Engineer: A phenylalanine stands out on the last helix of our target, a NERD domain-containing protein, where a three-helix minibinder is modelled.

The target is MDDINKNKGNQAEKKFKEWLDLHNIPYLYIQQDTKTFSPSLNKYFGSKRPDFMILIPNLGFIFIDIKYRKINETYKSFPLDSIETRKYSVLQRKFNLQIWYVLSNNTYGYKTWFWINVSKVLEEGRNPKFTSGKSSMDFFAIPITDFIQIATNDSLDRLFSKIFVEELK

The starting binder is SARRVLRKIERLIDEEKFSWSELRPVLIKAQALKQRFRDQNGGHITAKQLEEVYALLYRELQKAAAERRAQ

The predicted pose of the binder on its target:
Amino acid sequence: MDDINKNKGNQAEKKFKEWLDLHNIPYLYIQQDTKTFSPSLNKYFGSKRPDFMILIPNLGFIFIDIKYRKINETYKSFPLDSIETRKYSVLQRKFNLQIWYVLSNNTYGYKTWFWINVSKVLEEGRNPKFTSGKSSMDFFAIPITDFIQIATNDSLDRLFSKIFVEELK
Amino acid sequence: SARRVLRKIERLIDEEKFSWSELRPVLIKAQALKQRFRDQNGGHITAKQLEEVYALLYRELQKAAAERRAQ
């Protein structure tokens, strides 16, 4: 089970590289070997760190954490880890940087990428409507309508605009 | 409040479907004002100043939307 999930995560990262290359978006892939990280970086990121830094026109680098996630068809939502989201939210504020989740799945051939800023996930997760019943505080169930949905050939104009608005926050 | 203005901005961007070329000059102007306030305050921005940044952005977006409709 862990090997199957790791393989899907690795495939999603590979597919995202292909998507970035298709759109000519410059990126750095972040090596996951913590031995190459300074002790202070490891203190803040630990074992939960973003997969990419990508360059956004007129803005600079943002951080991307790729997730393989299937849509929960009953609730039309994606699950996102609450502890990770709170950690990333703190890092965004402390270092004045942006972290975005970018989700896809192989059920639809990675044809659509679902983008959401960590701050939006935290905001929606505080709403009791979006926490599952009794012991759901480990995960936020975020409606797909809260994501920016980008199909393979879609214009990036709206995405770049939303990223820039996040920078003004 | 600043959050209320920000929600109006995001709704307007969604509804008008501005291109990046239409939005970029307006967003850069808002960013410049934000930076000017931060420079004045030693790297900080007050809630009132942030509201002014969002008000500027909202006015400029409304103007851009009106200009599109007039054409």
């Amino acid at each position: 089970m862990d090997d199957i999930n790791k393989n899907k995560g690795n495939q999603a990262e590979k597919k995202f590289k292909e998507w970035l290359d298709l759109h000519n978006i410059p990126y750095l892939y972040i090596q996951q070997d913590t031995k190459t990280f300074s002790p202070s970086l490891n203190k803040y990121f630990g074992s939960k760190r973003p997969d990419f830094m990508i360059l956004i026109p007129n803005l600079g680098f943002i951080f991307i954490d790729i997730k393989y996630r299937k849509i929960n068809e009953t609730y039309k939502s994606f699950p996102l880890d609450s502890i990770e989201t709170r950690k990333y939210s703190v890092l965004q504020r402390k270092f004045n940087l942006q972290i975005w989740y970018v989700l896809s799945n192989n059920t639809y051939g990675y044809k659509t990428w679902f983008w959401i800023n960590v701050s939006k996930v935290l905001e929606e997760g505080r709403n009791p409507k979006f926490t599952s019943g009794k012991s759901s505080m480990d995960f936020f169930a975020i409606p797909i309508t809260d994501f920016i949905q980008i199909a393979t050939n879609d214009s990036l104009d709206r995405l770049f605009s939303k990223i820039f608005v996040e920078e003004l926050k | 409040s600043a959050r209320r203005v920000l929600r109006k901005i995001e709704r307007l961007i969604d509804e008008e479907k501005f291109s990046w070329s239409e939005l970029r000059p307006v967003l850069i102007k808002a960013q410049a004002l934000k930076q000017r306030f931060r420079d004045q305050n030693g790297g900080h921005i007050t809630a009132k100043q942030l509201e002014e940044v969002y008000a500027l952005l909202y006015r400029e977006l409304q103007k851009a939307a009106a200009e599109r409709r007039a054409q």

Analyst: That is target F164, close to the chain's end at K169. All structures and binding outcomes here are computational estimates, and none has been measured.

Engineer: The first round makes the binder substitutions K34R/A47K. On helix 2, K34 hydrogen-bonds to the backbone of target E167, L168 and K169, while A47 has no steady contact. What happens?

Analyst: Predicted binding is about the same, so the start remains the running best. R34 keeps the bonds to L168 and K169, suggesting that either long, positive side chain serves.

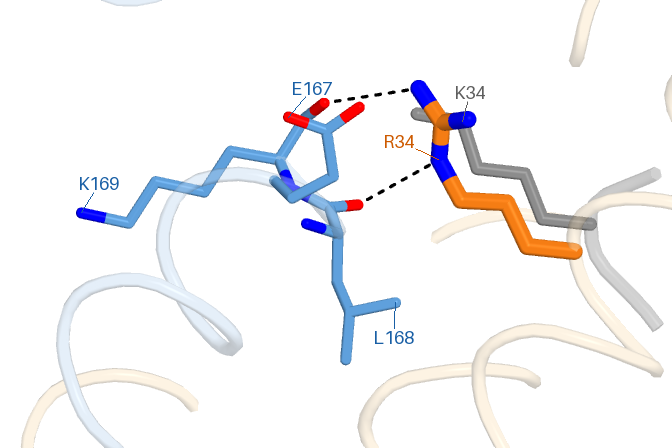
K34R beside target E167, L168 and K169, with the old side chain gray, the new one orange and the target blue. Dashes in these pictures mark polar contacts in a single prediction; a bond that most other predictions lack is treated as absent in the text.

Engineer: What about L27F/K34E? Binder L27, also on helix 2, rests against target F164, and K34 holds the tail.

Analyst: A large predicted loss, with no reliable pose. Glutamate cannot donate lysine's hydrogen bonds and may be repelled by target E167, though F27 could share the blame.

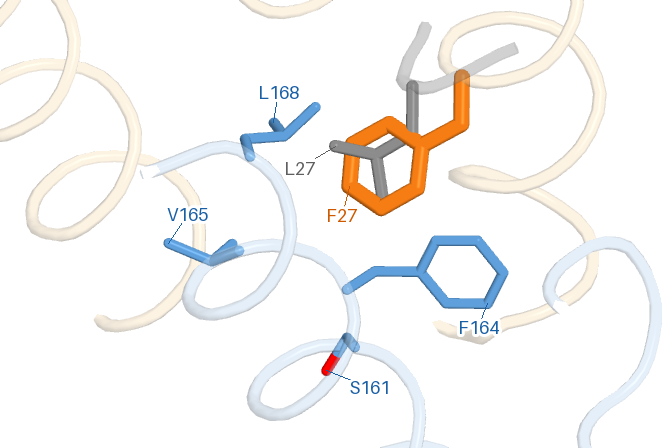
L27F with target S161, F164, V165 and L168.

Engineer: And I28Y/L50I? I28 grazes target N58 and F164, and L50 grazes L168.

Analyst: The prediction hardly moves. Y28 packs against both neighbors and bonds to the N58 backbone, but binder K34 loses its bond to E167, perhaps offsetting that.

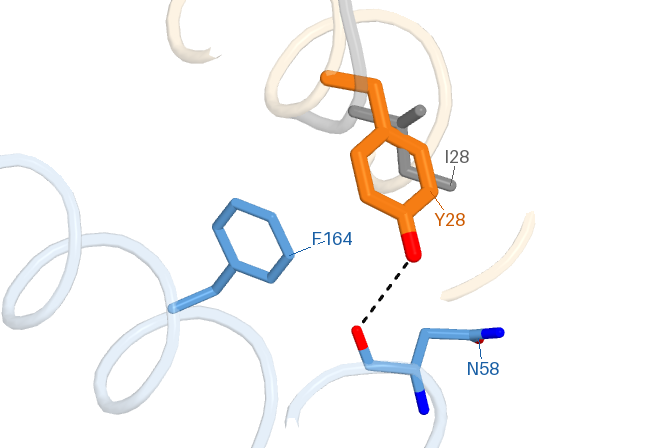
I28Y with target N58 and F164.

Engineer: A47K/Y54F alters helix 3, where A47 has no steady partner and Y54 lies against target L168.

Analyst: The modelled interface holds level. F54 touches L168 and K169, so the hydroxyl appears dispensable.

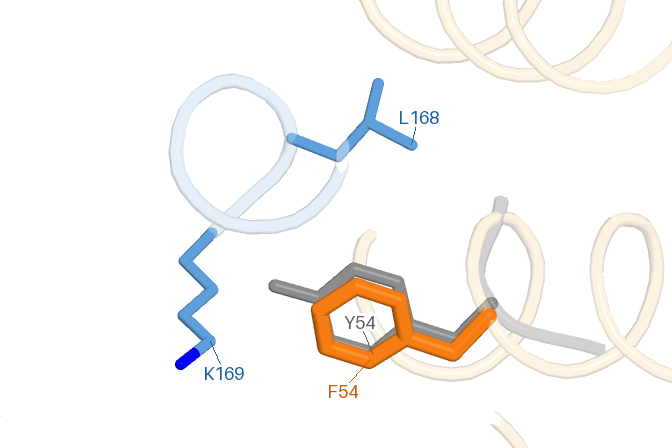
Y54F with target L168 and K169.

Engineer: How does R7K/K34E fare? R7 makes no lasting contact, while K34 bonds to the target's tail.

Analyst: It is a far poorer predicted binder and cannot be placed confidently. Since R7K is conservative, the charge reversal at 34 is the likelier cause.

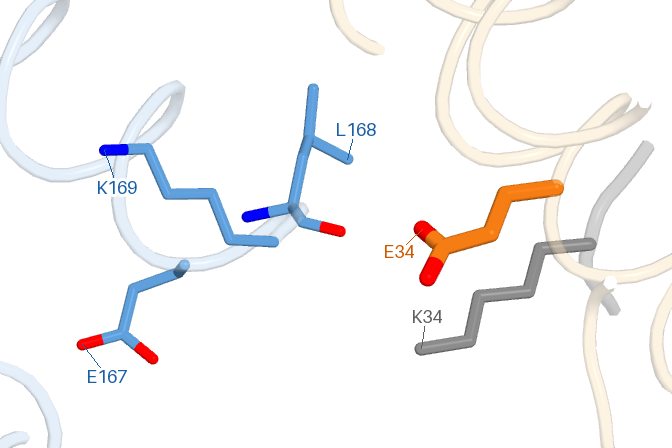
K34E with target E167, L168 and K169.

Engineer: Then D14N/I28V. D14, on helix 1, forms salt bridges with target R158 and K162, and I28 skims N58 and F164.

Analyst: A predicted loss, and the pose is uncertain. Removing the negative charge may weaken those pairings, but neither substitution is isolated.

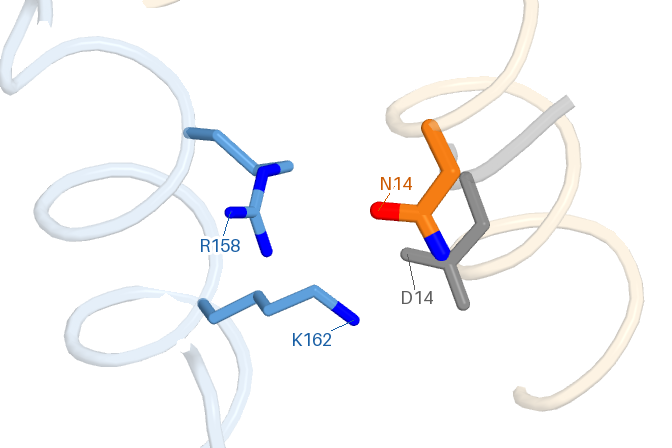
D14N with target R158 and K162.

Engineer: What of Q31W/K34I? Q31 sits against target F164 and L168, a turn from K34's bonds to the tail.

Analyst: The modelled interface deteriorates, leaving no dependable pose. Isoleucine's side chain cannot hydrogen-bond, and tryptophan may crowd the target helix. Either could matter.

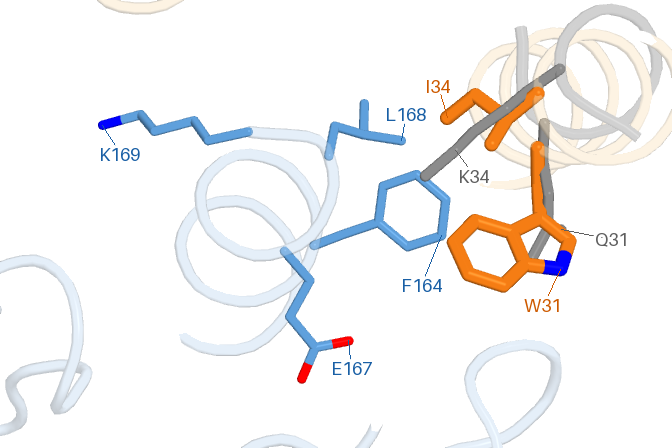
Q31W/K34I with target F164, E167, L168 and K169.

Engineer: L6V/K34H changes two neighbors of target K169: L6 packs against it, and K34 bonds to its backbone.

Analyst: The predicted loss is large, again without a trustworthy pose. Both replacements are shorter and histidine is mostly neutral, so they may fail to hold the tail.

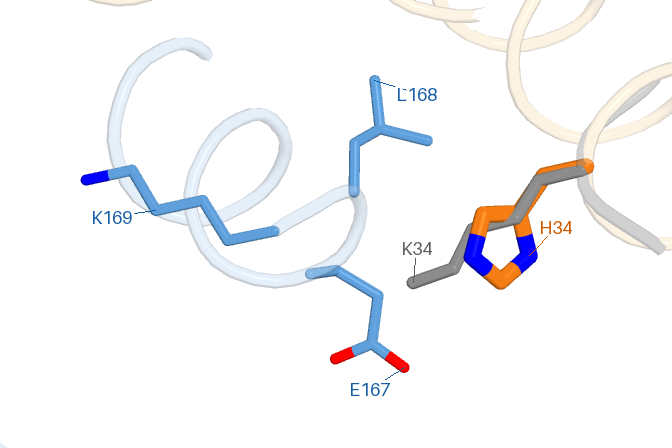
K34H laid onto the earlier design's pose, with target E167, L168 and K169.

Engineer: And Q31K/L57A? Q31 contacts target F164 and L168, while L57 on helix 3 only brushes L168.

Analyst: A predicted gain, and this becomes the running best. K31 forms a salt bridge with target E167, and A57 packs against L168. Binder I9, E10 and I13 gain contacts along the target helix, although E10 loses its bridge to K169 and W20 leaves D157 and S161. The new charge pair and smaller side chain may together let the helices settle differently.

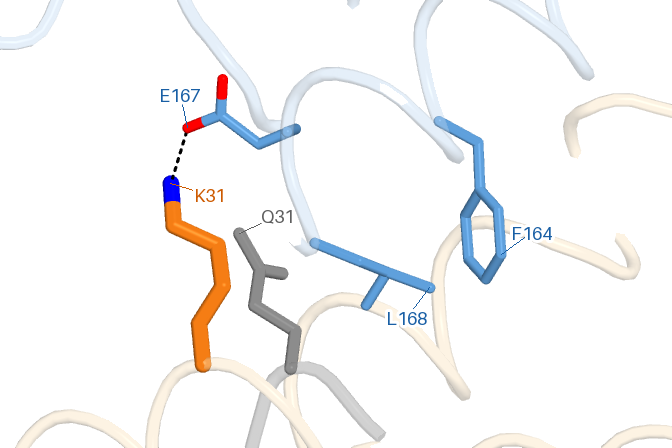
Q31K with target F164, E167 and L168.

Engineer: R24H comes alone. In the running best, R24 packs against and hydrogen-bonds to target loop residue N58.

Analyst: The modelled interface improves, so H24 is carried forward. It still touches N58 and bonds to its backbone. A more compact residue may fit better beside this loop.

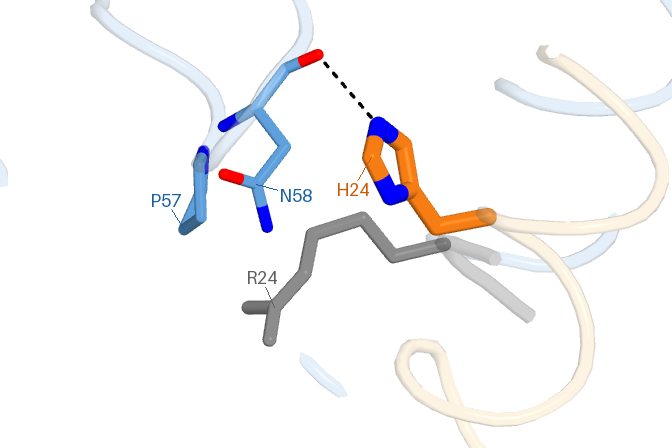
R24H with target P57 and N58.

Engineer: What follows from D14Y/L27N? D14 now scarcely reaches target K162, whereas L27 meets F164, E167 and L168.

Analyst: A far poorer predicted binder. Y14 finds no steady partner, N27 retains only F164, and binder L61 loses F164. A polar amide probably suits this hydrophobic patch badly, though Y14 may contribute.

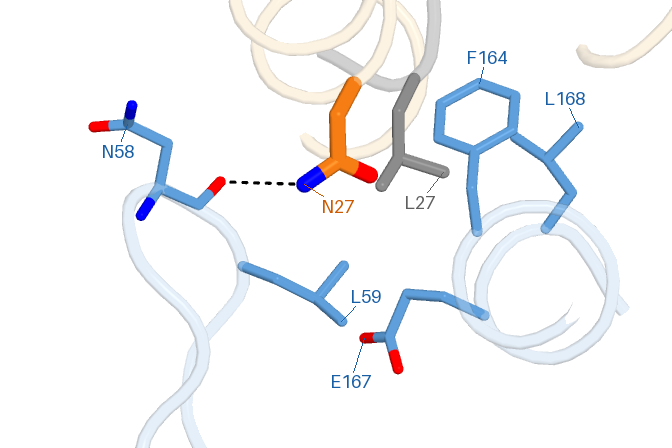
L27N with target N58, L59, F164, E167 and L168.

Engineer: In R11K/H44K, neither the original helix 1 residue nor the loop histidine steadily touches the target.

Analyst: Predicted binding is essentially unchanged. Neither lysine finds a partner, which probably explains it, although binder L6 loses contact with target V165.

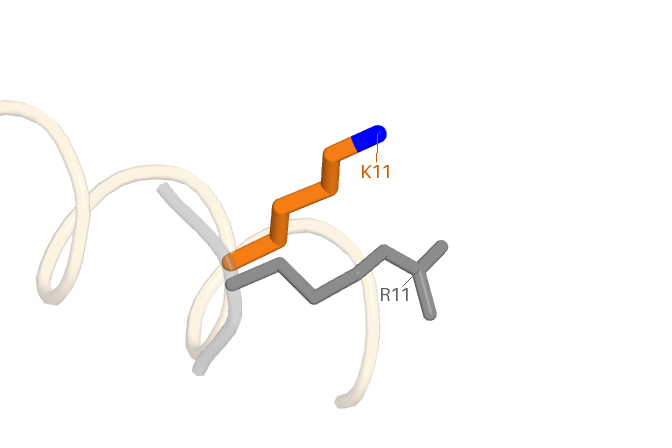
R11K, with no target residue near enough to draw.

Engineer: How about I13L/H24A? I13 lies against target S161 and F164, and H24 bonds to the N58 backbone.

Analyst: This is a better predicted binder and the new running best. L13 keeps the same partners, and A24 touches N58 without the bond. The contacts don't explain the gain, and neither substitution can take sole credit.

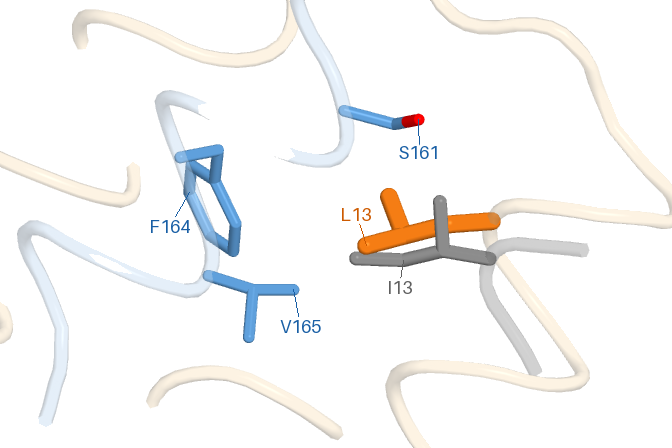
I13L with target S161, F164 and V165.

Engineer: Next is E10D/A24G, where E10 leans on target V165 and A24 on N58.

Analyst: There is no clear predicted change. D10 and binder D14 form salt bridges with target K162, while G24 nearly loses N58. These effects may cancel.

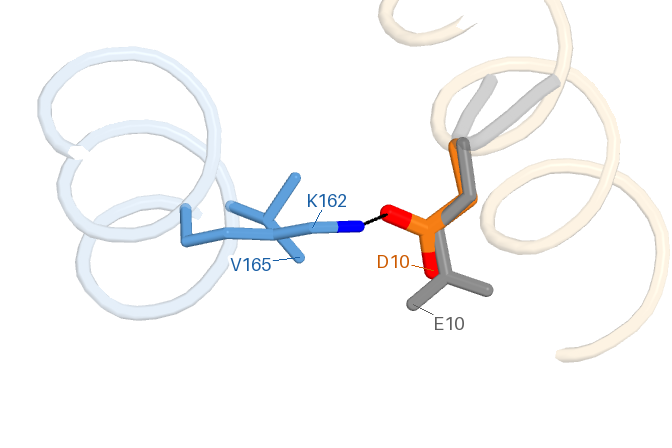
E10D with target K162 and V165.

Engineer: And L27Y/Y54I? Both original residues touch target L168, and L27 also meets F164 and E167.

Analyst: The modelled interface deteriorates sharply. Y27 reaches target L59 and bonds to E167 but leaves L168, which I54 hardly touches. Binder K31 also loses its salt bridge. Poorer packing around L168 and that lost pairing plausibly outweigh the new bond.

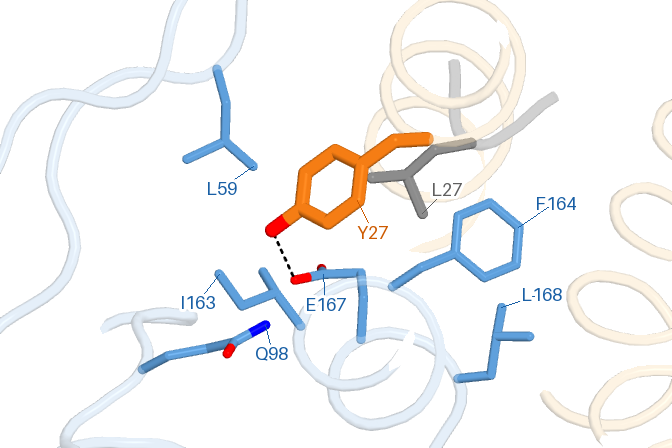
L27Y with target residues including L59, F164, E167 and L168.

Engineer: What does E10D do alone, replacing the glutamate that rests on target V165?

Analyst: Predicted binding stays level, so E10 remains. D10 swaps that packing for a salt bridge to target K162, apparently an even trade.

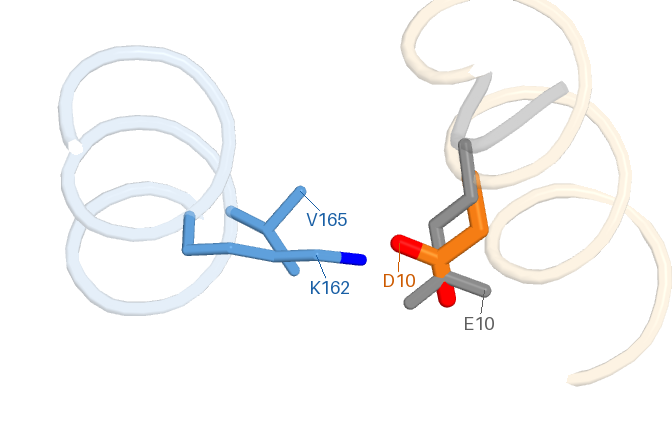
E10D beside target K162 and V165.

Engineer: And K34R/L61M? K34 bonds to the backbone of target L168 and K169, and L61 on helix 3 contacts F164.

Analyst: The prediction is much the same, and the running best stands. R34 adds a bond to the target E167 backbone, and M61 keeps F164, though binder L13 loses it. Both replacements seem to preserve the original roles.

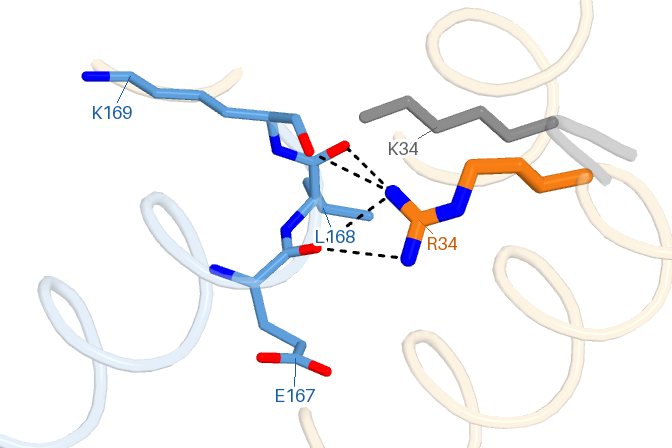
K34R with target E167, L168 and K169.

Engineer: Which design is best overall?

Analyst: The one carrying I13L/R24A/Q31K/L57A, a far better predicted binder than the start, with a confidently modelled interface.

Its sequence is SARRVLRKIERLLDEEKFSWSELAPVLIKAKALKQRFRDQNGGHITAKQLEEVYALAYRELQKAAAERRAQ

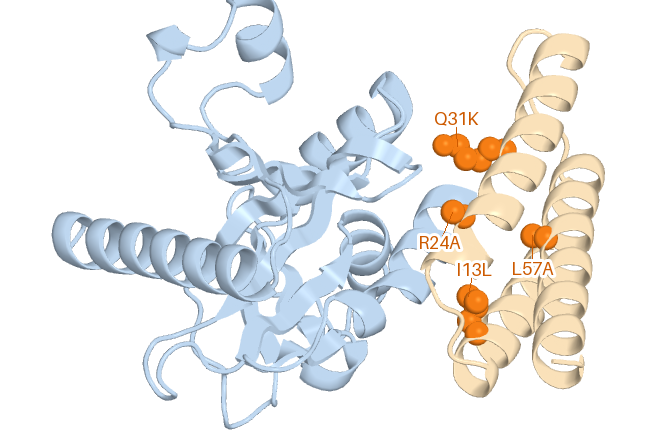
The final complex, with the target pale blue, the binder pale orange and side chains that differ from the start as orange spheres.

Engineer: So what does this target want from a binder?

Analyst: The predictions favor hydrophobic cover for target F164, from binder L13, W20, L23, V26, L27 and L61, and for target L168, from binder I9, L27, Y54 and A57. They also favor positive side chains near the tail: lysine at 31 to pair with target E167, and lysine or arginine at 34 to bond to the backbone. Position 24 suits something smaller than arginine, and 54 accepts tyrosine or phenylalanine.

They disfavor designs with glutamate, histidine or isoleucine at 34, or with an aromatic ring or asparagine at 27, and also D14N/I28V. Each of those predicted losses comes from paired substitutions, so blame on any single position remains an inference.